# Mutating a minibinder against a Lacticaseibacillus imine deaminase

The target is a reactive intermediate/imine deaminase from Lacticaseibacillus, a member of an enzyme family that clears reactive by-products of amino acid metabolism.

Target sequence: MIKRLTSTNAPAPIGSYSAATQIGSVLFTSGQLPFIPESKDIPDGIIAQTKQVMANLNHILVDNGTSFDHVAKTTVYINDLKLLPTFDQVYRSYFHDGFPARTAVLVSELPAQTLLEVDMVAEVPED

The binder is a helical miniprotein of 78 residues.

Starting sequence: QMSEKEREMRRLLREAKERGVDVSEYEEFFDNAMEDARRRAAEAAEDDDEELEERIRQYMELFLEALLEEFLNYLERQ

The site is mostly helical. One part is the target's stretch from K82 to R92, which mixes charged and polar side chains with hydrophobic ones. The other is a loop at D44 and G45 that leads into a helix at I46 and I47. The binder faces both with its second and third helices.

Every structure and outcome here is an in silico prediction of binding, with nothing measured. Each variant is compared with the parent sequence, meaning the best design so far.

## E70Q

What happens when a glutamate on the binder's third helix becomes an amide?

Result: The predicted effect is strongly negative. E70 rests against the target's G45 and I47 and hydrogen bonds to the backbone of I46 and I47. With glutamine, the binder has no reliable placement. Backbone NH groups at the start of a helix welcome a negative charge, which may be why a similar shape is not enough.

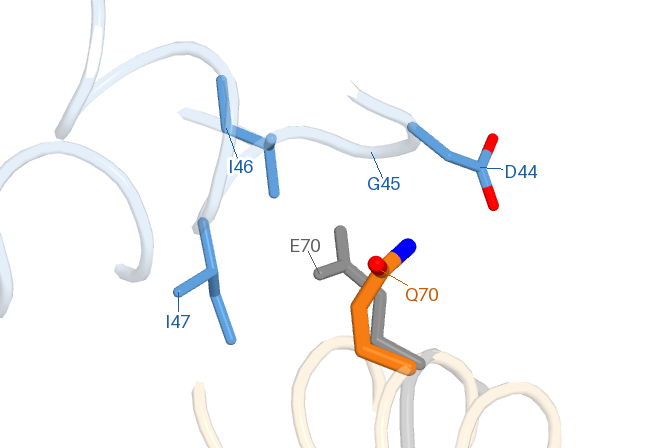
E70Q beside target D44, G45, I46 and I47, with the old side chain gray, the new one orange and target residues blue. Only one of the repeated predictions is pictured each time, with dashes for its possible hydrogen bonds; the text follows the consensus of the predictions, so the two can differ.

## D36W

How does tryptophan compare with aspartate on the second helix?

Result: The modelled interface improves, and D36W joins the parent sequence. D36 forms a hydrogen bond to the target's Q89 and a salt bridge with R92. W36 gives up both and lies against R92. A broad ring against arginine may be worth more than polar contacts that compete with water.

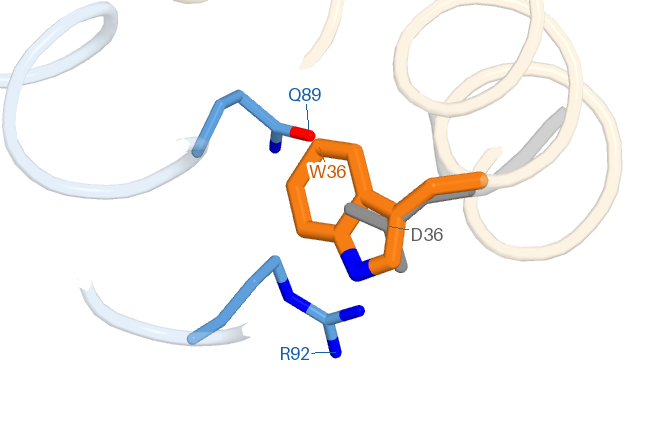
D36W with target Q89 and R92.

## F63S

Can serine stand in for phenylalanine at binder position 63?

Result: F63S is predicted to be very harmful. F63 covers the target's P85, T86 and Q89, and the serine variant yields no dependable pose. Losing the ring probably leaves a gap in the middle of the interface.

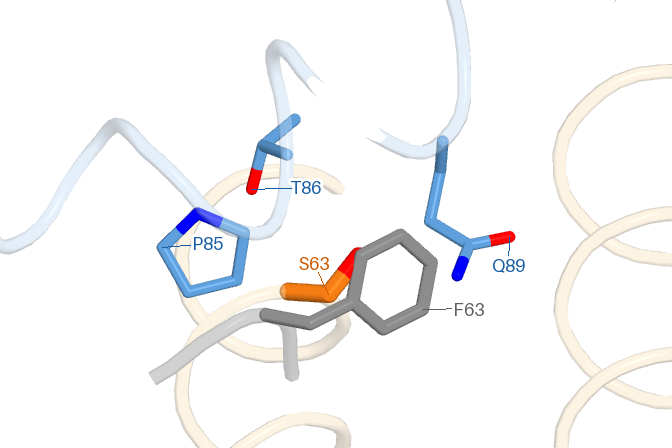
F63S with target P85, T86 and Q89.

## A33G

What does removing the methyl group at binder position 33 do?

Result: Predicted affinity decreases. A33 sits against the target's Q89, which glycine hardly reaches. The binder's F63 also loses contact with P85, although Y59 gains a hydrogen bond to that proline's backbone. The methyl probably provides both a snug fit and a steadier helix.

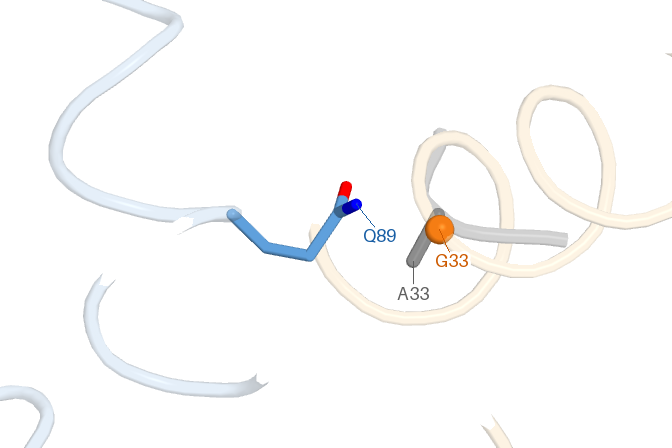
A33G with target Q89.

## A33Y

And what about tyrosine at the same position?

Result: The calculation strongly disfavors it. Alanine's contact with the target's Q89 gives way to a complex that cannot be placed with confidence. The likely reason is too little room for a ring.

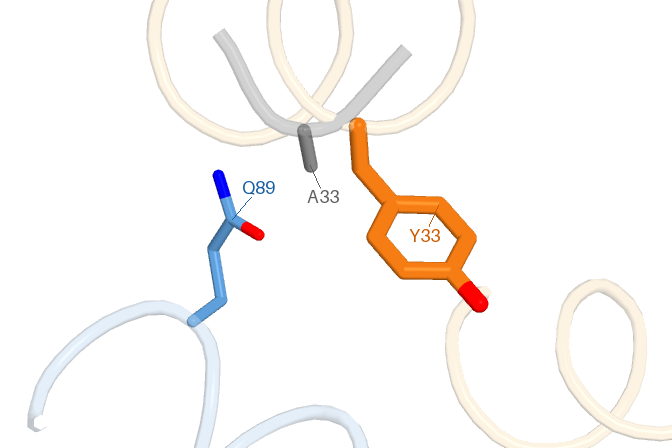
A33Y with target Q89.

## E70R

What follows from reversing the charge at binder position 70?

Result: The modelled interface deteriorates sharply. In this parent sequence, E70 touches the target's G45 and I46 and bonds to the I46 backbone. Arginine leaves the binding mode uncertain, which fits the idea that this helix end prefers a negative partner.

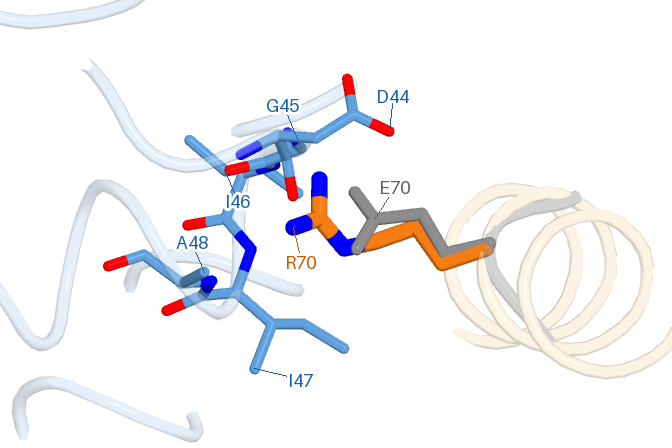
E70R laid onto the earlier design's pose, with target D44, G45, I46, I47 and A48.

## L62D

How does aspartate fare in place of leucine on the third helix?

Result: L62D is predicted to be helpful and is carried forward with D36W. Both side chains lie against the target's K82 and P85, while the binder's Y59 stops packing against Q89. These contacts do not explain the gain. A negative charge near K82 could help, but D62 forms no salt bridge.

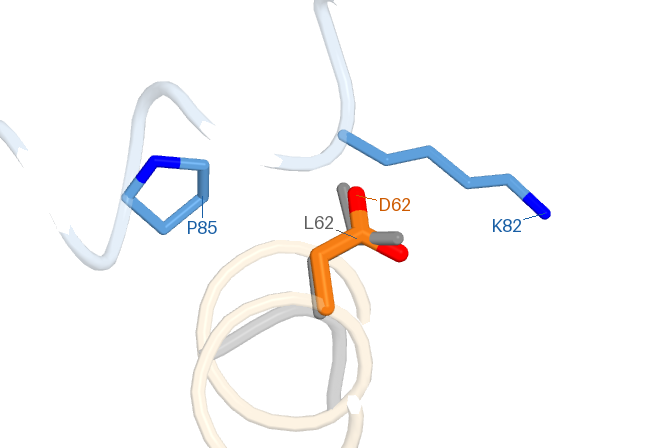
L62D with target K82 and P85.

## F29T

What changes when threonine replaces phenylalanine on the second helix?

Result: The predicted effect is negative. F29 bridges both parts of the site, touching the target's I47, T86, Q89 and V90. Threonine only grazes I47 and V90. The binder's Y26 picks up contact with I47 as E70 loses it, and its R39 comes close to the like-charged R92. The missing hydrophobic bulk is the likeliest cost.

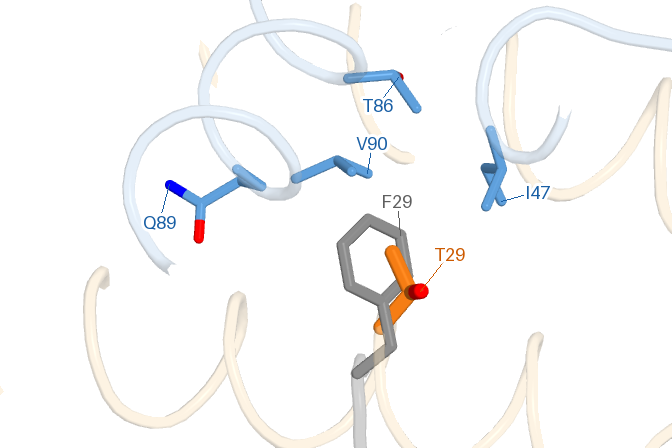
F29T with target I47, T86, Q89 and V90.

## F29S

How does the still smaller serine compare?

Result: Predicted affinity decreases steeply. Of the phenylalanine's contacts, only a faint touch on the target's I47 remains. The binder's F63 loses a backbone hydrogen bond to T86, and E70 no longer packs against I47. New contacts from binder Y26 to I47 and from E65 to K82 do not compensate. Across these substitutions, less side chain goes with a larger loss.

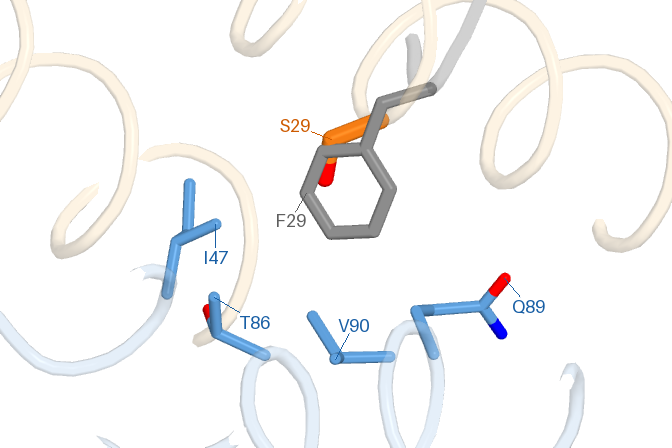
F29S with target I47, T86, Q89 and V90.

## A33E

What does glutamate do at binder position 33?

Result: A33E is heavily disfavored by the calculation. Although the target's R92 is nearby, replacing the alanine that meets Q89 produces no trustworthy pose. As with tyrosine, crowding is plausible, perhaps compounded by burying a charge.

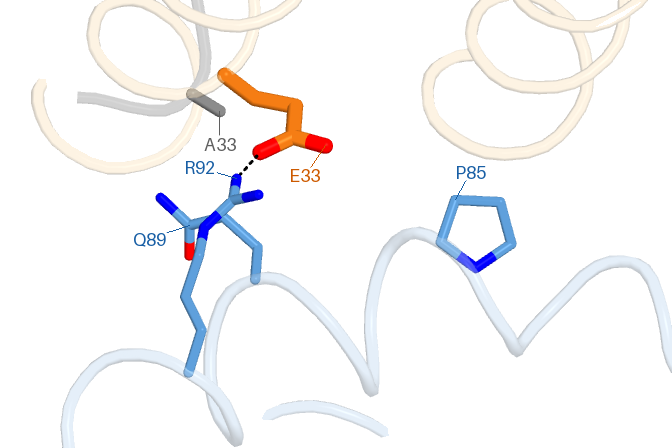
A33E with target P85, Q89 and R92.

## Y59K

Can lysine take over from tyrosine opposite the target's D88?

Result: The mutation is predicted to be severely harmful. Y59 rests on the target's P85 and D88 and hydrogen bonds to D88, Q89 and the P85 backbone. With lysine, no convincing complex emerges. A possible charge pair seems a poor substitute for a rigid ring with a well-placed hydroxyl.

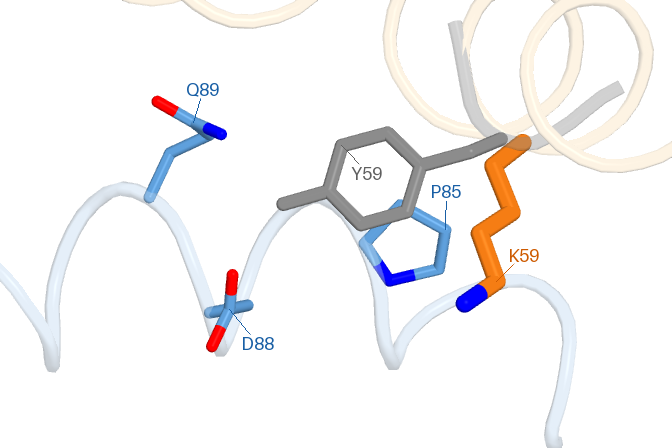
Y59K with target P85, D88 and Q89.

## E70M

What if binder position 70 is hydrophobic?

Result: The modelled interface deteriorates greatly. Methionine still touches the target's I46 and I47, but glutamate's hydrogen bonds to their backbone disappear, along with the G45 contact. Together with glutamine and arginine, this suggests that the carboxylate itself is what counts.

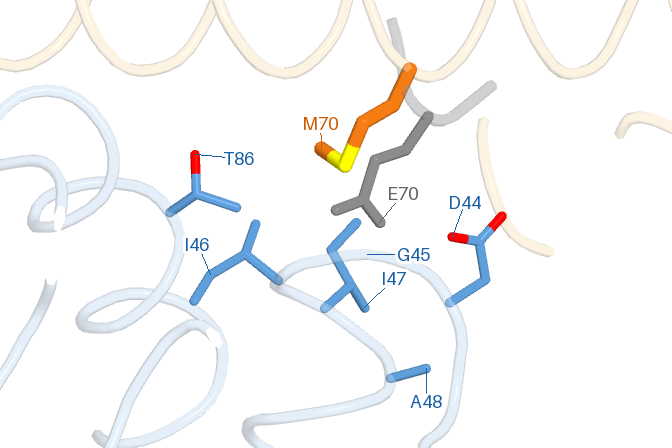
E70M with target D44, G45, I46, I47, A48 and T86.

## E25D

Does the length of the acid at binder position 25 matter?

Result: Predicted affinity decreases with aspartate. In the current parent sequence, E25 forms a salt bridge with the target's K51, whereas D25 makes no lasting contact with the target. The charge is unchanged, so the shorter reach is the probable cause.

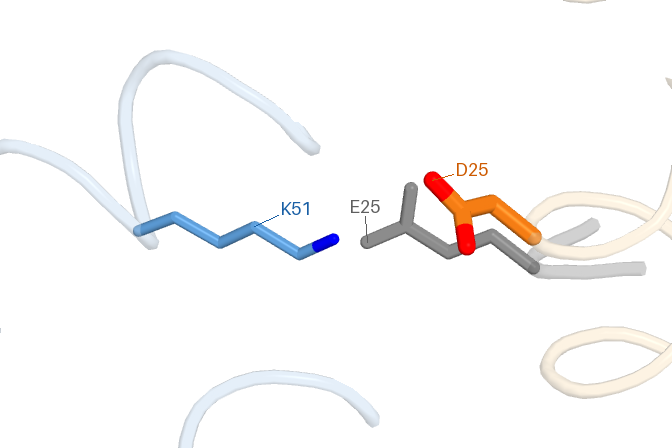
E25D with target K51.

## F63Y

What does adding a hydroxyl to the ring at binder position 63 do?

Result: The calculation disfavors F63Y. Tyrosine keeps the packing against the target's P85, T86 and Q89 and the backbone hydrogen bond to T86, so the contacts offer no explanation. The hydroxyl may be awkward to bury.

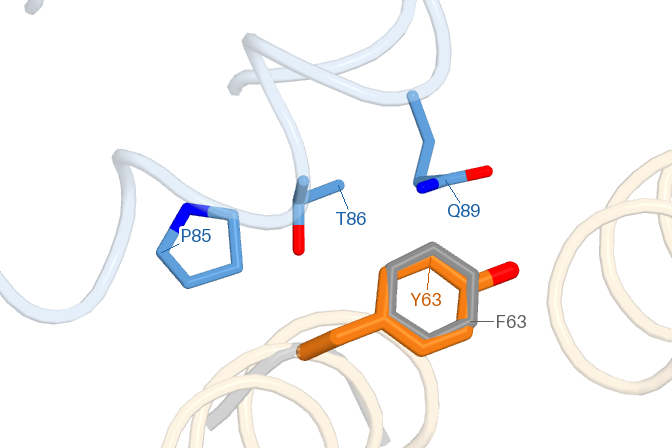
F63Y with target P85, T86 and Q89.

## A33L

How does leucine fare at binder position 33?

Result: Its predicted effect is markedly negative. The contact between alanine and the target's Q89 is replaced by no credible pose. Aromatic, acidic and aliphatic replacements all behave this way, which points to size as the shared problem.

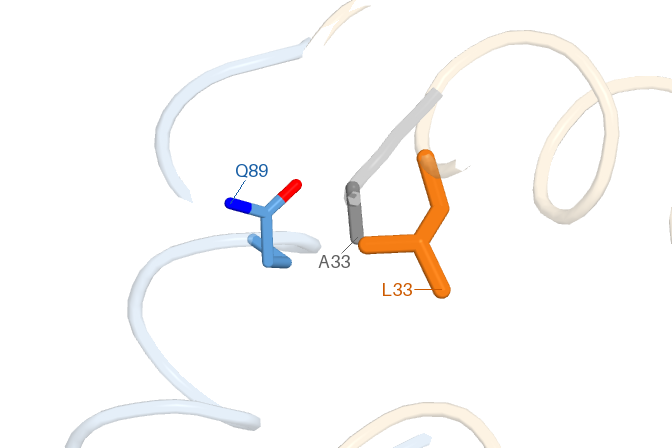
A33L with target Q89.

## A66V

What happens when an alanine on the third helix becomes valine?

Result: Predicted affinity increases, and A66V enters the parent sequence. A66 only brushes the target's L83 and T86, while valine packs against both, apparently filling spare room. The binder's E65 also gains a salt bridge with K82, and F63 loses its backbone hydrogen bond to T86.

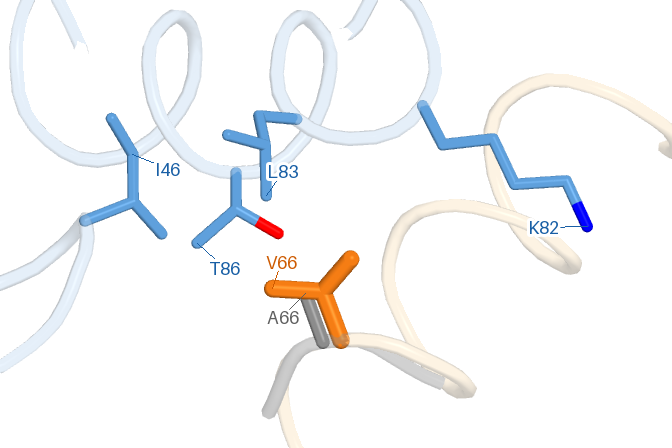
A66V with target I46, K82, L83 and T86.

## The final design

The best design overall is D36W + L62D + A66V, and it is predicted to bind far better than the starting sequence, with a confidently modelled interface.

Final sequence: QMSEKEREMRRLLREAKERGVDVSEYEEFFDNAMEWARRRAAEAAEDDDEELEERIRQYMEDFLEVLLEEFLNYLERQ

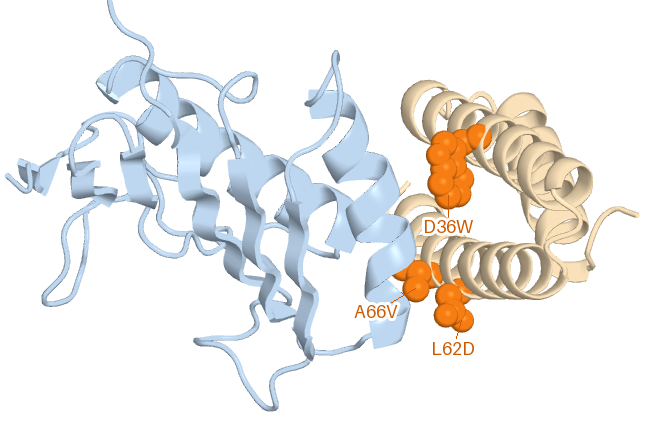
The final complex, with the target pale blue, the binder pale orange and the side chains that differ from the start as orange spheres.

## What this target wants

The predictions favor an aromatic core on the binder. Phenylalanine at 29 spans the target's I47, T86, Q89 and V90, phenylalanine at 63 covers P85, T86 and Q89, and tyrosine at 59 combines packing with hydrogen bonds to D88 and Q89. They also favor glutamate at 70, facing the backbone of the target's I46 and I47.

Around that core, the calculation prefers alanine at 33 against the target's Q89, valine at 66 against L83 and T86, and tryptophan at 36 against R92. Glutamate at 25 reaches K51, and aspartate is favored over leucine at 62, for unclear reasons. Salt bridges from binder E65 to target K82 and from binder R77 to target D44 are present, but neither position is mutated here.

The changes to avoid, on these predictions, are small polar residues at 29 or 63, tyrosine at 63, lysine at 59, a shorter acid at 25, glycine or bulky side chains at 33, and loss of the carboxylate at 70.